The target is a beta-ketoacyl synthase N-terminal domain-containing protein from Pseudomonadota.

Target sequence: MAGNLAATLASLPLKPGYYVATDTACSAASHATTVLLRREGIGGARDYCHFERIEQTGPQSYRVTQSCAELQGGLPAQTSVVTWTIPGATRFQTRSADGWEHRARHCEQSQMPADWQANDIGDVTG

Starting nanobody, numbered sequentially along the chain: EVQLQASGGGFVQPGGSLRLSCAASGSTSSIYAVGWFRQAPGKEREFVSAISLFLPGYSYYADSVKGRFTISRDNSKNTVYLQMNSLRAEDTATYYCAPRFYSSSGGEYKYWGQGTQVTVSS

Structure prediction before any mutation:
Amino acid sequence: MAGNLAATLASLPLKPGYYVATDTACSAASHATTVLLRREGIGGARDYCHFERIEQTGPQSYRVTQSCAELQGGLPAQTSVVTWTIPGATRFQTRSADGWEHRARHCEQSQMPADWQANDIGDVTG
Amino acid sequence: EVQLQASGGGFVQPGGSLRLSCAASGSTSSIYAVGWFRQAPGKEREFVSAISLFLPGYSYYADSVKGRFTISRDNSKNTVYLQMNSLRAEDTATYYCAPRFYSSSGGEYKYWGQGTQVTVSS
Repeated sequence: MAGNLAATLASLPLKPGYYVATDTACSAASHATTVLLRREGIGGARDYCHFERIEQTGPQSYRVTQSCAELQGGLPAQTSVVTWTIPGATRFQTRSADGWEHRARHCEQSQMPADWQANDIGDVTG
Repeated sequence: EVQLQASGGGFVQPGGSLRLSCAASGSTSSIYAVGWFRQAPGKEREFVSAISLFLPGYSYYADSVKGRFTISRDNSKNTVYLQMNSLRAEDTATYYCAPRFYSSSGGEYKYWGQGTQVTVSS
């Protein structure tokens, strides 16, 4: 059976909100272990990445074209292709083209450290 | 749509201080960060400082202002401040604040509003 054109999606099948590295408890989250996932992209300590194209390549696998820029600005966005594995709506693994891997799971904002709970992320989670 | 208004500029002697304000009106729900930039006549706009609106305490400074400028936000998250201490003649510029949106391609700062003039002179 020949491969078909990968299905293009509007968004990843993930619950939006805070995601923390799987080896770290939600209550121990830090800038180094936490990203904020939206429908349009994903942001962390270093950068924000916009999802330019999302292609499903298997039952739990996706090829995502991401355009990323550093928080401090002044540099052009950089585009790369990242492989996502999403076994369920609250957990993901990414592998960049150079082989760097990241694994994270969803944390409810109420499970985060106290100073993270004051942020208004209702536009993300609603 | 969000509007960011920079204010608080003025004339100050070298070594003096000013506090700039960046007040947001309208919807702020899609803003990832707020950045301060400055532009002197005949020069390109340059980055000064930025603060994350969702990663607590996470802020950045250009090397030229580290230790002298402090960026902060109030509890409402609708106003960002730039405290400028130990001002020098080379800090003279028009200062702008700009939002960075989650939904912007590549997360660029944009919607450059009116600036506020800071003049540091004897």

All structures and effects on binding described here are computed predictions, not laboratory measurements.

The first variant, P56V in CDR2, is expected to be a weaker binder than the starting nanobody. The binder's Pro56 rests against Asp115 and Trp116 in a target helix, and its backbone hydrogen-bonds to the target's His31. With valine, the binder cannot be placed reliably, which suggests that the proline ring helps shape the loop for these contacts.

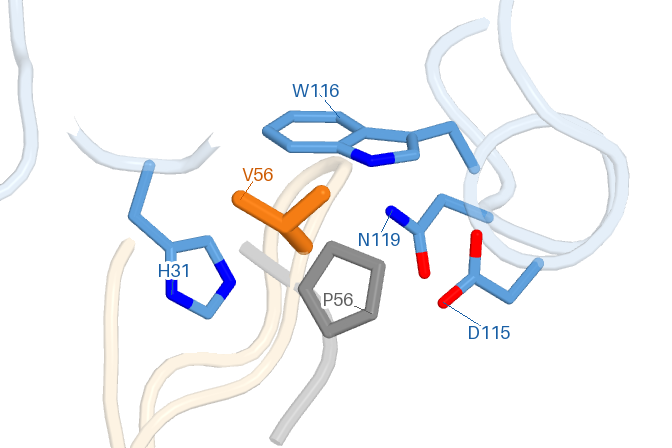
P56V overlaid on the starting pose near target His31, Asp115, Trp116 and Asn119, with the old side chain gray, the new one orange and target residues blue. Only one of the repeated predictions is pictured each time, with dashes for its possible hydrogen bonds; the discussion ignores those that don't recur across predictions.

L53S, also in CDR2, reduces predicted binding. Leu53 only grazes the target's Asn119, yet the serine variant has no dependable binding mode. So faint a contact does not explain the loss, and the leucine may instead support its own loop.

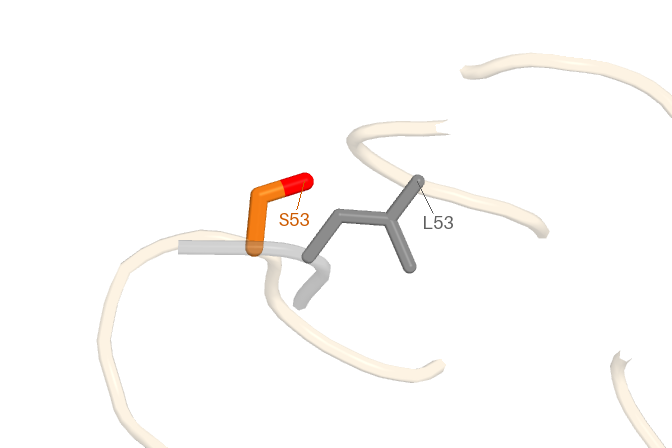
L53S overlaid on the starting pose.

With Y58F, predicted affinity falls. Tyr58 in CDR2 lies against the target's His31, Ala45 and Leu71 and hydrogen-bonds to the Ala45 backbone. Phenylalanine keeps the ring but leaves the complex uncertain, so the hydroxyl appears to matter here. The starting design remains the parent sequence.

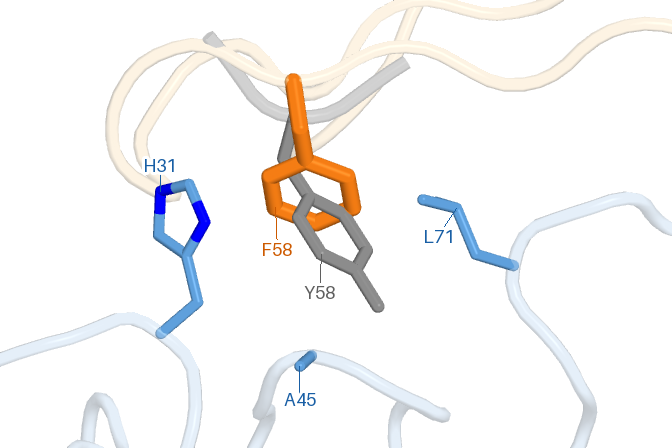
Y58F overlaid on the starting pose beside target His31, Ala45 and Leu71.

F54L in CDR2 greatly improves predicted binding and becomes the parent sequence. Phe54 touches the target's Leu36, while its backbone hydrogen-bonds to Tyr18 and Asn119. Leucine keeps the Leu36 and Asn119 contacts and also meets Gly43 and Tyr48, so a smaller, branched hydrophobe seems to fit these target strands better than a flat ring. Elsewhere, the binder's Tyr58 gains contact with target Arg46 and its Lys77 with target Asp120, while its Tyr32 loses touch with target Leu71.

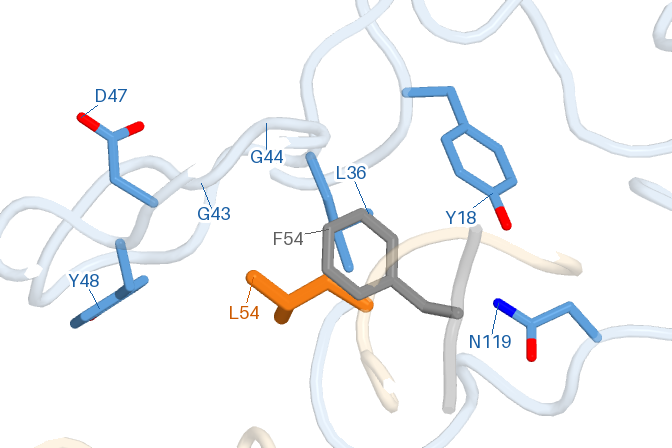
F54L among target Tyr18, Leu36, Gly43, Tyr48 and Asn119.

Y32E in CDR1 underperforms the new parent by a wide margin in silico. Tyr32 leans on the target's Tyr48, and no reliable complex emerges with glutamate. Trading an aromatic ring for a carboxylate probably removes useful packing and puts a charge where it is poorly accommodated.

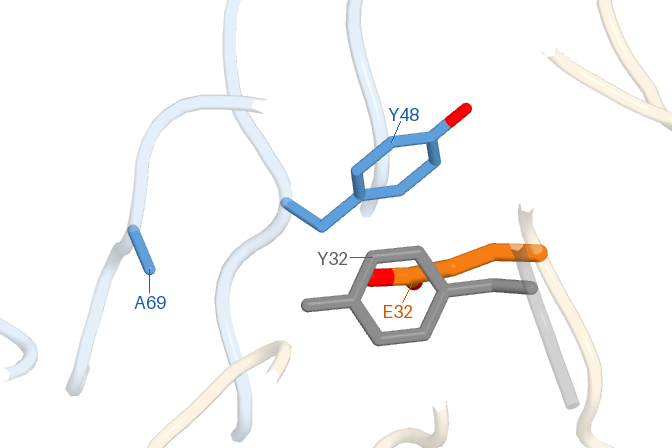
Y32E beside target Tyr48 and Ala69.

Y32K puts the opposite charge at the same position, and predicted affinity falls sharply. Lysine still reaches the target's Tyr48, but the binder's Leu54 loses its contacts with target Leu36 and Asn119, and its Tyr58 parts from target Leu71. Since both charges fare badly, the likelier problem is the missing ring, which may help seat neighboring CDR2.

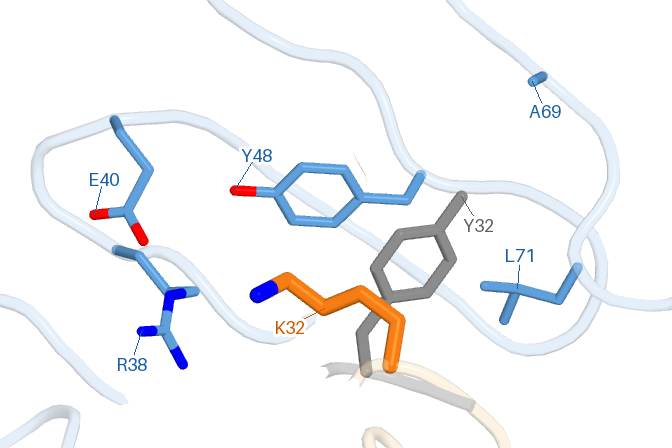
Y32K with target Arg38, Glu40, Tyr48, Ala69 and Leu71.

P56I is expected to be a much weaker binder. In this parent, Pro56 sits against the target's Asp115, Trp116 and Asn119, whereas isoleucine leaves the binder without a convincing placement. As with valine, a branched hydrophobe apparently cannot stand in for proline's compact shape and constrained backbone.

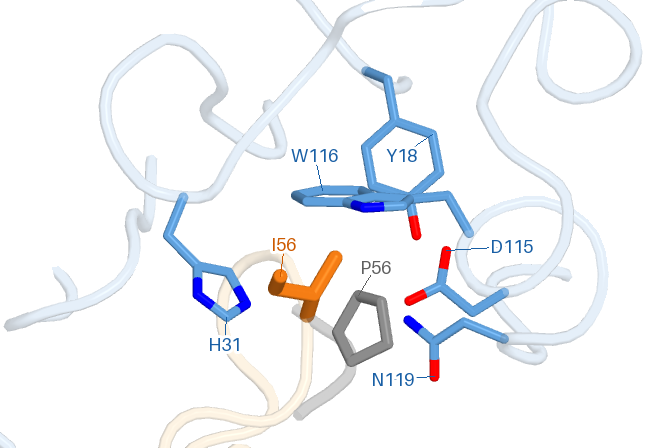
P56I overlaid on the parent pose near target His31, Asp115, Trp116 and Asn119.

Predicted binding is greatly reduced by S52I in CDR2. Ser52 only brushes the target's Leu71, and isoleucine makes fuller contact with it. However, the binder's Leu54, Leu55 and Tyr58 lose their packing against target Gly43, His31 and Arg46, respectively. The added bulk seems to gain a local contact at the cost of displacing the rest of the loop.

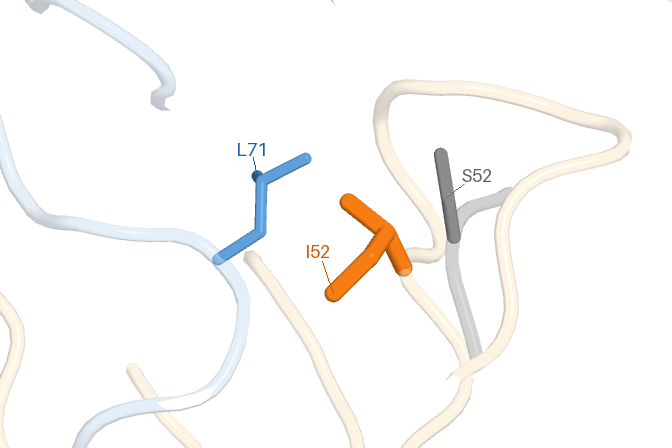
S52I next to target Leu71.

Y102I in CDR3 leaves predicted binding essentially unchanged. Tyr102 lies against the target's Arg38 and Tyr48, with a backbone hydrogen bond to His50. Isoleucine preserves these and adds contact with Glu40 and a backbone bond to Tyr48, although the binder's Lys77 no longer packs against target Asp120. An aromatic ring thus seems dispensable here, but the parent sequence keeps tyrosine.

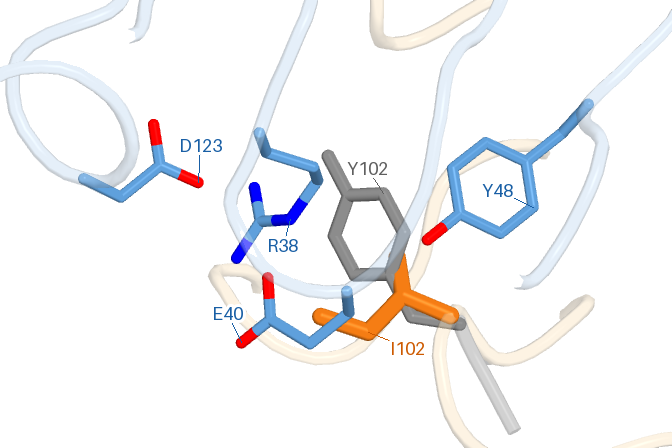
Y102I with target Arg38, Glu40, Tyr48 and Asp123.

With L55D in CDR2, predicted affinity rises, and the mutation joins F54L in the parent sequence. Leu55 touches the target's Tyr18, His31, Gly44, Ala45 and Trp116. Aspartate gives up Tyr18 and Trp116 but stays against the others, forming hydrogen bonds to His31 and the Ala45 backbone. A short carboxylate plausibly suits this spot because it satisfies polar groups that leucine can only cover. The binder also gains backbone bonds from Leu53 to target Asn119 and from Tyr102 to target Tyr48, while losing the bond from Pro56 to target His31 and the contacts of Lys77 with target Asp120.

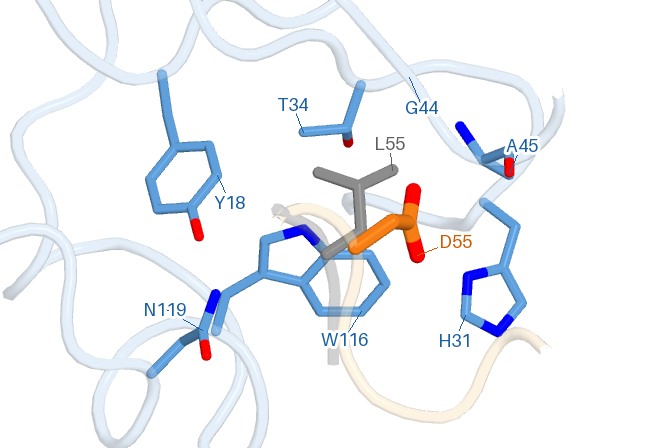
L55D among target Tyr18, His31, Gly44, Ala45 and Trp116.

G106T in CDR3 performs about the same as this parent in silico and is not carried forward. Gly106 just reaches the target's Ala77, and threonine adds only a glancing contact with Ala69. The position appears to lie at the rim, where a small side chain fits but contributes little.

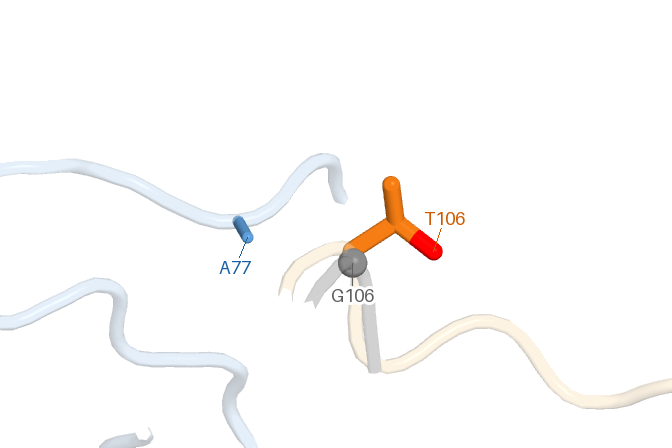
G106T near target Ala77.

At the next position, G107E sharply lowers predicted affinity. Gly107 has only marginal contact with the target's Ala69, and the glutamate variant yields no trustworthy complex. The contacts do not reveal why, though the loop may need glycine's flexibility or lack room for a long, charged side chain.

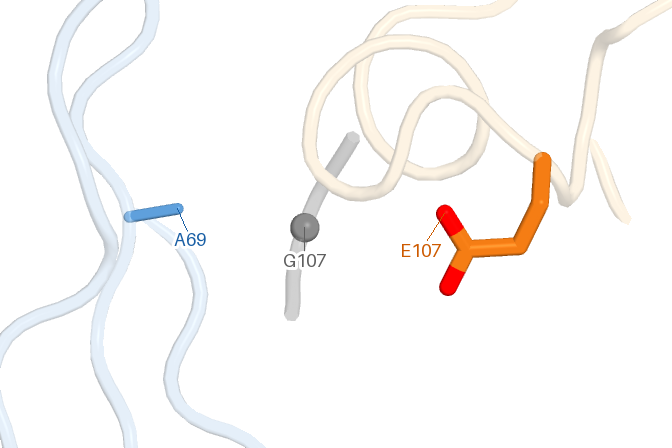
G107E overlaid on the parent pose near target Ala69.

S52I, now on the parent carrying Asp55, is expected to be a far weaker binder. Serine's light touch on the target's Leu71 gives way to an isoleucine contact with Ala32, and the nanobody sits differently on the target. In both backgrounds, then, isoleucine seems too bulky to preserve the fit of CDR2.

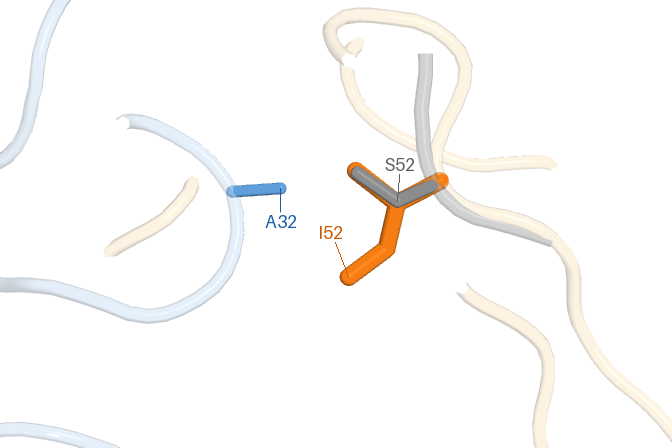
S52I beside target Ala32, with the parent overlaid on the variant's pose.

R100I in CDR3 strongly underperforms in silico. Arg100 hydrogen-bonds to the backbone of the target's Glu70 and Leu71, whereas isoleucine can only rest against Leu71. The binder's Tyr32 gains contact with that leucine, but its Ala50 loses it, and its Leu54 separates from target Gly44 and Tyr48. This stretch of target backbone probably needs a long hydrogen-bond donor, for which hydrophobic contact is a poor substitute.

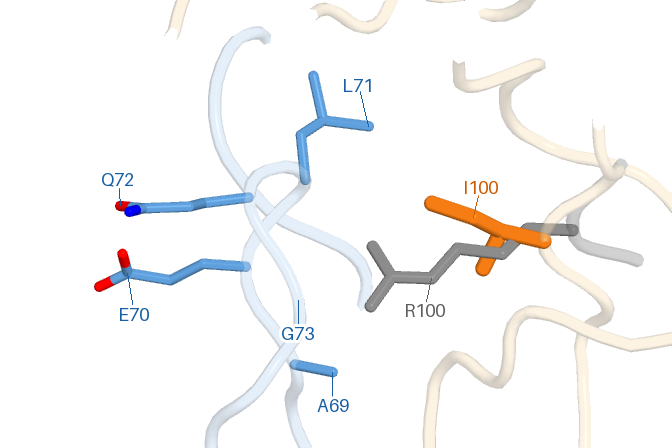
R100I alongside target Ala69, Glu70, Leu71, Gln72 and Gly73.

For A33L in CDR1, predicted binding is much reduced. Ala33 scarcely reaches the target's Leu71, and with leucine the binder finds no well-defined position. The larger side chain may crowd the base of the binding loops, though the contacts alone cannot establish this.

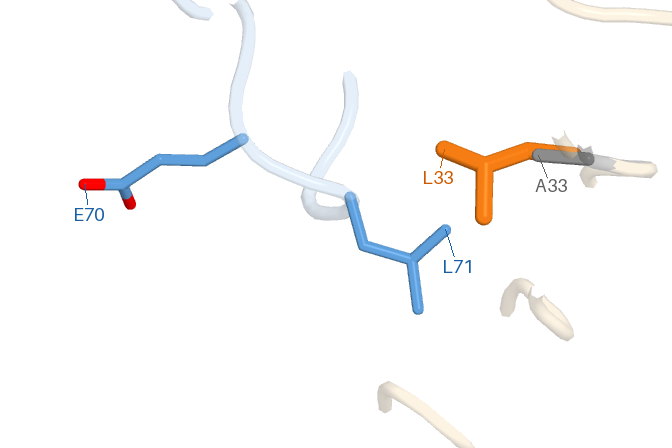
A33L overlaid on the parent pose near target Glu70 and Leu71.

The best design overall is F54L+L55D, which is expected to be a much stronger binder than the starting nanobody and has a confidently modelled interface.

Final sequence: EVQLQASGGGFVQPGGSLRLSCAASGSTSSIYAVGWFRQAPGKEREFVSAISLLDPGYSYYADSVKGRFTISRDNSKNTVYLQMNSLRAEDTATYYCAPRFYSSSGGEYKYWGQGTQVTVSS

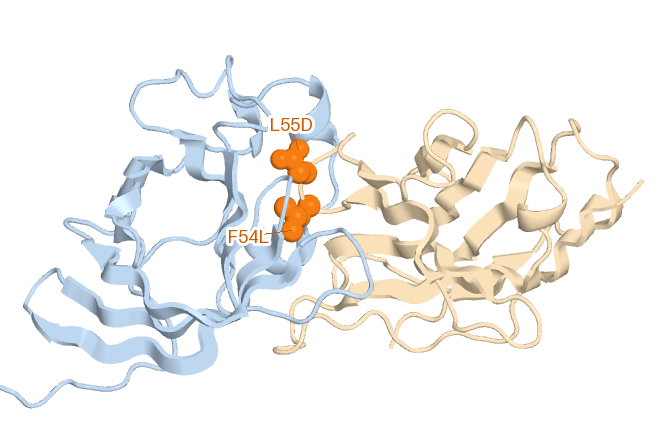
The final complex, with the target pale blue, the binder pale orange and the F54L+L55D side chains as orange spheres.

The predictions favor a binder whose CDR2 fits closely around the target's His31 and Gly43 to Ala45. At binder position 54 they prefer leucine to phenylalanine, facing target Gly43 and Tyr48. At 55 they prefer aspartate, a short hydrogen-bond acceptor for target His31 and the Ala45 backbone. Proline is favored at 56, against the helix bearing target Trp116, and tyrosine at 58, although its hydroxyl is tested only in the starting design and its hydrogen bond is absent from the final model.

Outside CDR2, the models favor the binder's Tyr32 ring against target Tyr48, and its Arg100 as a donor to the backbone of target Glu70 and Leu71. Position 102 accepts tyrosine or isoleucine, and 106 accepts glycine or threonine. The binder's framework residues Phe37, Phe47 and Tyr60 cover the target loop from Leu71 to Gly73, but no variant tests them.

The mutations to avoid, by these predictions, are those that put a charge at binder position 32, shrink Leu53 to serine, replace Pro56 or Arg100 with a branched hydrophobe, or add bulk at Ala33, Ser52 or Gly107. These small residues hardly touch the target, yet every enlargement tried there greatly reduces predicted binding.